Substitutions in a nanobody against a Lysobacter DUF4189 protein

The target is a DUF4189 domain-containing protein from an unclassified Lysobacter, possibly just one domain of it.

Target sequence: MGAPSAGQPSQPRGPQWQSRFGAMSIDYTRGKLGTASNMANTRKAEKAAIAQCRANGGDDSSCKKNLLSWGNGCGVVAWGASFAAMRSGASVDAAAGEALQVCGQNTGDCQIYYSGCSYPVQY

Its site includes strand residues Gly31, Lys32, Leu33, Trp79 and Tyr113, loops bearing Tyr28 and Ala81, and Asn56 on a helix. The binder is a 117-residue nanobody, numbered sequentially along its chain.

Starting sequence: EVQLVESGGGLVQPGGSLRLSCVGSGRNFTLANAGWYRQAPGQEPEFLARILFLGETDYADSVKGRFTISRDLAKSTVYLQMDYLKPEDTAVYYCNADTLFSPDEAWGQGTQVTVSS

The two are predicted to dock like this:
């Protein structure tokens, strides 16, 4: 898709947004995380996150099993003494609040160790 | 890259206790998996203890019941509590660890523990 031609009307169009997608993949046994952001679709985001999880030392089957994807928002990992939680939300704060709540229900000392956002881009 | 620094070694009498610390720093310094090893002169390195990403621990039989591994995730610190120390525990103690973001392990420079009357 190229830019609009020079001959098109200059009046503003309504918002022309392209959704962006992210994903996270984690191997809980080996403690390896893969992430992707700003991908064109969910499938690409998931494949990229799995590939990074494996490149970081995760097992292929674990990296494929433990996957979270989202569109037009943020993903976070909360991690504490004996538990980790992946959550997504409309903003880092929203995703982190939920992730910390889930993590804290399962273990102590929870903090956010990863956050990444994939917001729509205007074209 | 994670960098690790051990501390807490020293001279202690038999039956005494020491607590070793291993502090991680650098890019992505949060320690996912960590372990302690020791090496006496002329010997191969010996595994002692490890703590995994979700907190599971594992110990060598030679130290089980006397040594305890623990960690403080917020401080990127792993500890080895050593109780009932024996002259056979004399060695340089090393920690190793990795992170969520790399297959590679880092090793510290070691801290000397000497158990002698």
């Amino acid at each position: 898709m190229g830019a609009p031609s020079a001959g098109q009307p200059s009046q503003p169009r309504g918002p022309q947004w392209q959704s962006r997608f992210g994903a996270m993949s984690i191997d809980y046994t080996r403690g390896k995380l893969g992430t992707a952001s700003n991908m064109a679709n969910t499938r690409k985001a998931e494949k990229a996150a799995i590939a990074q999880c494996r490149a970081n030392g995760g097992d292929d089957s674990s990296c494929k099993k433990n996957l979270l994807s989202w569109g037009n928002g943020c993903g976070v990992v909360a991690w504490g003494a004996s538990f980790a939680a992946m959550r997504s939300g409309a903003s880092v704060d929203a995703a982190a609040g939920e992730a910390l709540q889930v993590c804290g229900q399962n273990t102590g000392d929870c903090q956010i160790y990863y956050s990444g956002c994939s917001y729509p881009v205007q074209y | 890259e994670v960098q690790l620094v051990e501390s807490g070694g020293g001279l202690v009498q038999p039956g005494g206790s020491l607590r070793l610390s291993c502090v991680g720093s650098g890019r992505n310094f949060t320690l996912a998996n960590a372990g302690w090893y020791r090496q006496a002169p002329g010997q191969e390195p010996e595994f002692l203890a490890r703590i995994l990403f979700l907190g599971e621990t594992d110990y060598a039989d030679s130290v089980k019941g006397r040594f305890t591994i623990s960690r403080d995730l917020a401080k990127s610190t792993v500890y080895l509590q050593m109780d009932y120390l024996k002259p056979e525990d004399t060695a340089v103690y090393y920690c190793n660890a990795d992170t969520l973001f790399s297959p590679d392990e880092a090793w510290g420079q070691g801290t000397q523990v000497t158990v002698s009357s």

Structures and outcomes alike come from computed models of the interface, with nothing measured. Each candidate is made from and compared with the template, the best design so far.

1. Q: What does changing the binder's proline 103 to lysine do in CDR3? A: The modelled interface improves, and this becomes the template. Pro103 rests against target Asn56, whereas Lys103 forms a backbone-to-backbone hydrogen bond with it. The gain may come from the backbone, since proline lacks an amide hydrogen and restricts the loop's shape.

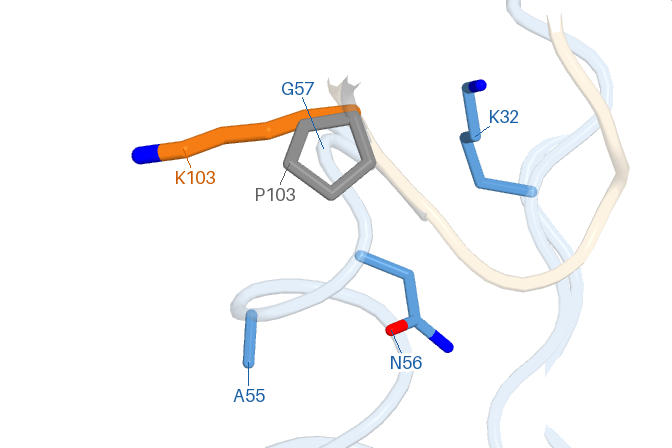
Proline 103 to lysine near target Ala55 and Asn56, with the old side chain gray, the new one orange and target residues blue. These views use one predicted model apiece and draw its polar contacts as dashes; the text follows the consensus of the predictions, so the two can differ.

2. Q: How does the binder fare with alanine 32 to valine, phenylalanine 53 to tryptophan, leucine 54 to valine and leucine 100 to serine? A: It ranks far worse, with no reliable placement on the target. In the template, Phe53 of CDR2 nestles among target Ile26, Tyr28, Gly31, Trp79 and Ala84. Tryptophan may crowd that pocket, while serine removes nonpolar bulk from CDR3.

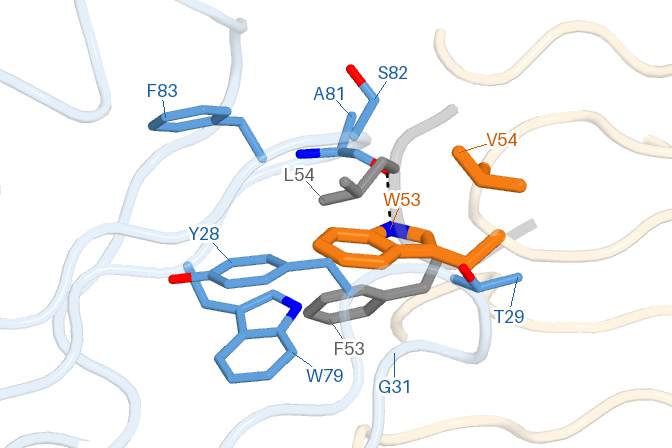
Phenylalanine 53 to tryptophan and leucine 54 to valine, near target Tyr28, Trp79 and Phe83.

3. Q: What follows from leucine 31 to isoleucine, phenylalanine 53 to leucine, leucine 54 to tyrosine and serine 102 to valine? A: A much weaker binder is expected, and its position is uncertain. Binder Leu54 ordinarily lies against target Tyr28, Ser82 and Phe83. Enlarging it while removing the neighbouring ring could spoil the fit of CDR2.

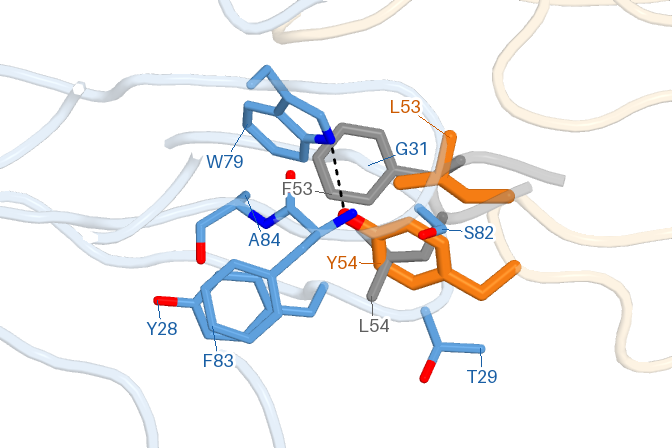
Leucine 54 to tyrosine and phenylalanine 53 to leucine, near target Tyr28, Ser82 and Phe83.

4. Q: Consider leucine 31 to isoleucine, glycine 55 to serine, aspartate 98 to serine and leucine 100 to tyrosine: what happens? A: The modelled interface deteriorates sharply, leaving no dependable arrangement. Neutral serine cannot reproduce the salt bridge from binder Asp98 to target Lys32, a plausible cost, though not an isolated one.

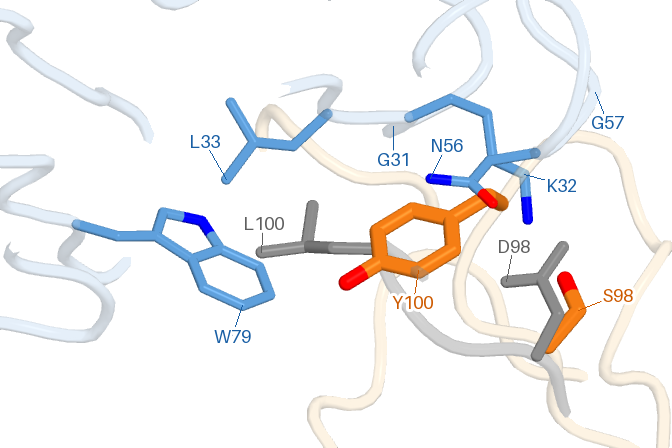
Leucine 100 to tyrosine and aspartate 98 to serine, overlaid on the template's pose near target Lys32, Leu33 and Trp79.

5. Q: What comes of phenylalanine 53 to tyrosine, glycine 55 to methionine, aspartate 98 to serine and leucine 100 to threonine? A: The set is predicted to be very damaging, and docking is unresolved. Besides the lost charge, tyrosine brings a hydroxyl to a largely nonpolar pocket, and methionine adds bulk where binder Gly55 grazes target Ala81. Any of these could contribute.

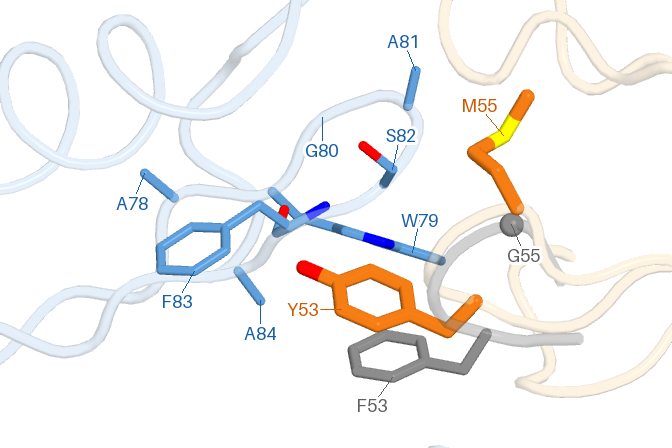
Phenylalanine 53 to tyrosine and glycine 55 to methionine, overlaid on the template's pose near target Trp79 and Ala81.

6. Q: And phenylalanine 53 to glycine, aspartate 98 to serine, leucine 100 to aspartate and lysine 103 to isoleucine? A: These are predicted to impair binding severely, and no convincing complex emerges. Glycine would empty the pocket, while aspartate puts charge where binder Leu100 meets target Gly31, Leu33 and Trp79, probably a poor setting for it.

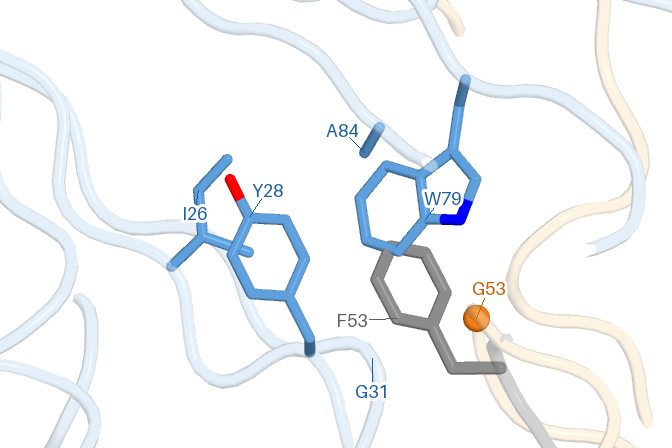
Phenylalanine 53 to glycine, among target Ile26, Tyr28, Trp79 and Ala84.

7. Q: Where do phenylalanine 53 to tyrosine, glycine 55 to asparagine, leucine 100 to isoleucine and serine 102 to proline lead? A: The candidate ranks far worse and cannot be placed with confidence. The backbone of binder Ser102 hydrogen-bonds to target Lys32, and proline might disturb that geometry. Keeping the binder's Asp98 evidently does not suffice.

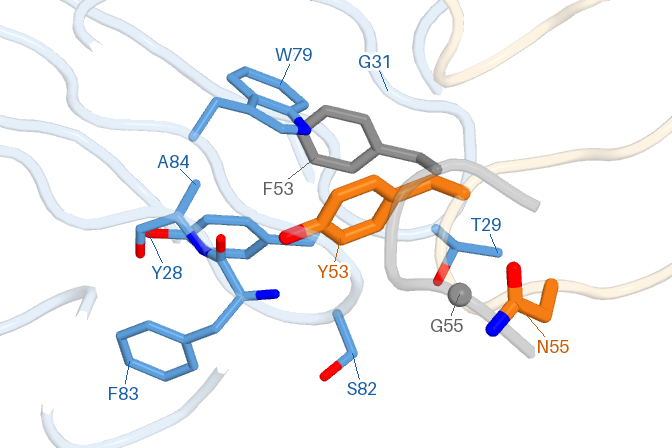
Phenylalanine 53 to tyrosine and glycine 55 to asparagine, near target Tyr28, Trp79 and Ser82.

8. Q: What is the effect of threonine 30 to isoleucine, alanine 32 to valine, leucine 100 to phenylalanine and glutamate 105 to proline? A: A stronger binder is expected, and all four enter the template. Val32 in CDR1 presses against target Gly31 and Trp79, which alanine only brushes. Binder Ile30 still meets target Trp79 and Tyr113. Binder Phe100 loses target Gly31 but keeps Trp79, Leu33 and the backbone bond to Leu33, while binder Pro105 makes no lasting contact. Fuller nonpolar packing may outweigh two further losses: binder Leu54's contact with target Tyr28, and the hydrogen bond from candidate 1.

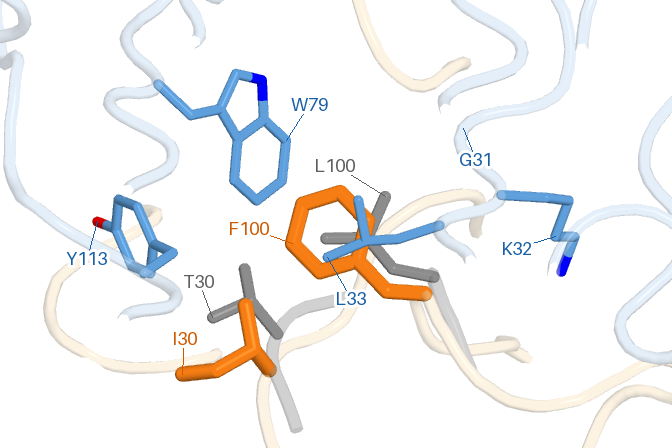
Leucine 100 to phenylalanine and threonine 30 to isoleucine, near target Leu33, Trp79 and Tyr113.

9. Q: How do glycine 55 to arginine, threonine 99 to isoleucine, phenylalanine 100 to serine and serine 102 to alanine fare? A: The modelled interface deteriorates badly, with no trustworthy orientation. Binder Thr99 and Ser102 hold target Lys32 through their backbones, which the replacements could in principle do too. Losing the ring at 100 or crowding position 55 seems likelier to matter.

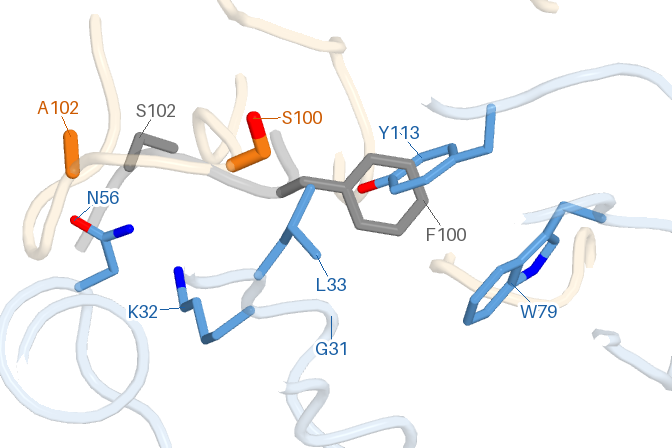
Phenylalanine 100 to serine and serine 102 to alanine, near target Lys32, Leu33 and Trp79.

10. Q: What about leucine 31 to isoleucine, valine 32 to proline, phenylalanine 101 to arginine and lysine 103 to glutamine? A: This ranks far worse. Binder Phe101 covers target Leu33, Thr35 and Tyr114, whereas arginine leaves Leu33 and only skims the surface. Binder Pro32 trades target Gly31 and Trp79 for Tyr113, and binder Phe100 also loses Trp79. New hydrogen bonds, including binder Gln103 to the backbone of target Ala55, apparently cannot repay the lost packing.

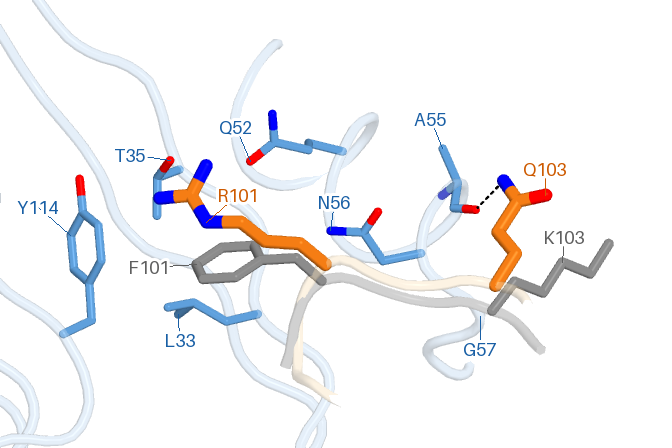
Phenylalanine 101 to arginine and lysine 103 to glutamine, near target Leu33, Thr35 and Asn56.

11. Q: What results from isoleucine 30 to methionine, phenylalanine 100 to leucine, phenylalanine 101 to valine and serine 102 to asparagine? A: Binding is predicted to be greatly impaired. Binder Met30 additionally reaches target Gln111, and binder Asn102 keeps the backbone bond to target Lys32. Binder Leu100 gains neighbours but leaves target Trp79, and binder Val101 hardly reaches target Leu33. Leucine serves at 100 in earlier templates, so the smaller side chain at 101 is the stronger suspect.

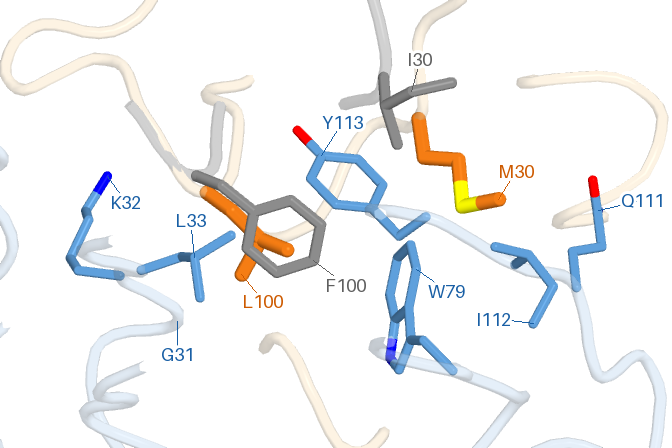
Phenylalanine 100 to leucine and isoleucine 30 to methionine, near target Leu33, Trp79 and Tyr113.

12. Q: How does the binder respond to phenylalanine 53 to tyrosine, glycine 55 to serine, aspartate 98 to serine and phenylalanine 100 to leucine? A: It is expected to be far weaker, and the model settles on no clear complex. As in candidate 5, the pocket ring and the salt bridge to target Lys32 change together, so their effects cannot be separated.

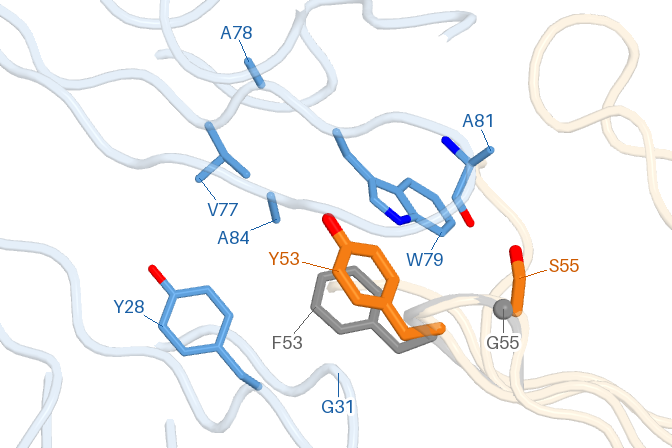
Phenylalanine 53 to tyrosine and glycine 55 to serine, overlaid on the template's pose near target Tyr28, Trp79 and Ala81.

13. Q: What does aspartate 104 to asparagine do? A: It is predicted to be tolerated, ranking about the same, and the template stays. Neither residue holds a steady contact with the target, so this CDR3 charge seems to matter little.

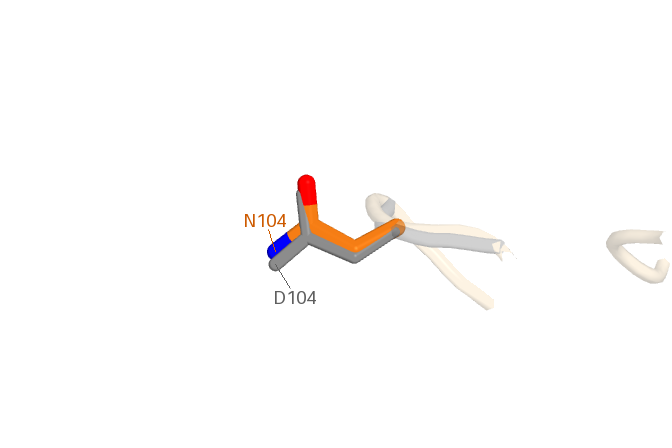
Aspartate 104 to asparagine, with no target residue near enough to draw.

14. Q: What follows isoleucine 30 to valine, asparagine 33 to lysine, phenylalanine 100 to leucine and serine 102 to histidine? A: The candidate ranks far worse, its placement in doubt. Binder Asn33 hydrogen-bonds to the backbone of target Arg30, and a longer, charged lysine may not preserve that link.

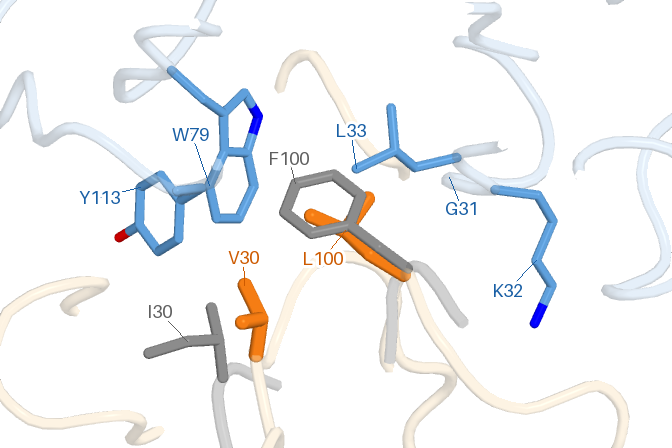
Phenylalanine 100 to leucine and isoleucine 30 to valine, near target Leu33, Trp79 and Tyr113.

15. Q: How do phenylalanine 29 to serine, isoleucine 30 to glycine, alanine 34 to serine and glutamate 56 to arginine turn out? A: They are predicted to be advantageous and join the template. Binder positions 29, 34 and 56 have no persistent target contact before or after, and Gly30 only grazes target Trp79 and Tyr113, so local contacts do not explain it. Elsewhere, the binder's framework Arg71 hydrogen-bonds to the backbone of target Ala81. Target Tyr113 gains a hydrogen bond from binder Leu73's backbone and packing from binder Phe100. A trimmer CDR1 may let the nanobody settle differently.

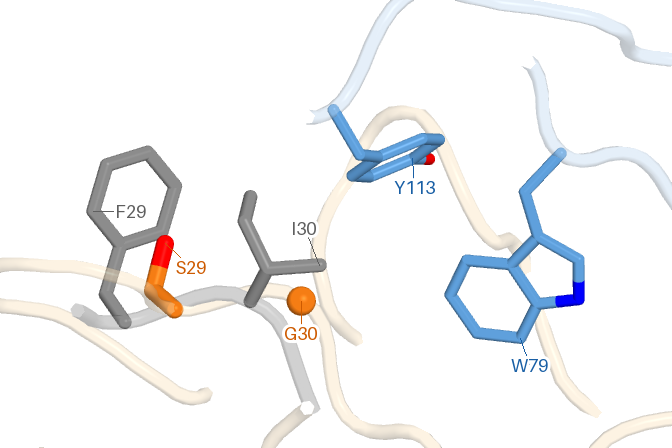
Isoleucine 30 to glycine and phenylalanine 29 to serine, near target Trp79 and Tyr113.

16. Q: What comes of leucine 54 to isoleucine, aspartate 98 to threonine, phenylalanine 100 to tryptophan and serine 102 to alanine? A: The modelled interface deteriorates greatly. Binder Thr98 gives up the salt bridge to target Lys32, although binder Ala102 keeps its backbone bond. Binder Ile54 loses target Phe83. Binder Trp100 reaches target Ile26 and Val77 while binder Phe53 loses Ile26, suggesting that the larger ring intrudes on its pocket.

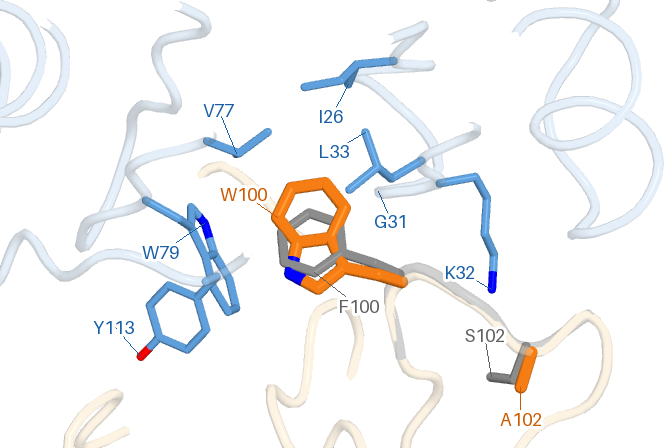
Phenylalanine 100 to tryptophan and serine 102 to alanine, near target Ile26, Lys32 and Trp79.

The best design is candidate 15, which also inherits substitutions from candidates 1 and 8. It ranks far better than the start, with a confidently predicted interface.

Final sequence: EVQLVESGGGLVQPGGSLRLSCVGSGRNSGLVNSGWYRQAPGQEPEFLARILFLGRTDYADSVKGRFTISRDLAKSTVYLQMDYLKPEDTAVYYCNADTFFSKDPAWGQGTQVTVSS

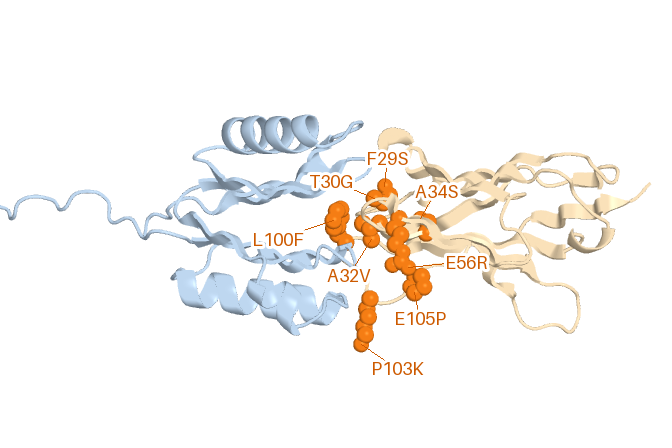
The final complex, with the target pale blue, the binder pale orange and side chains that differ from the start as orange spheres.

The predictions favor nonpolar packing around target Trp79 and Leu33. On the binder, that means phenylalanine at 53, 100 and 101, valine at 32, and leucine at 54 and 73. They also favor Asp98 opposite target Lys32, Asn33 and Arg71 bonding to the target's backbone, and a CDR3 backbone free to bond with target Lys32 and Leu33. Lysine is preferred to proline at binder position 103, while 30 needs no bulk and 104 needs no charge.

They argue against replacing the binder's Phe53, enlarging Gly55, neutralizing Asp98, putting small polar residues or tryptophan at 100, or removing the ring at 101. These warnings all come from combined substitutions, so each remains an inference.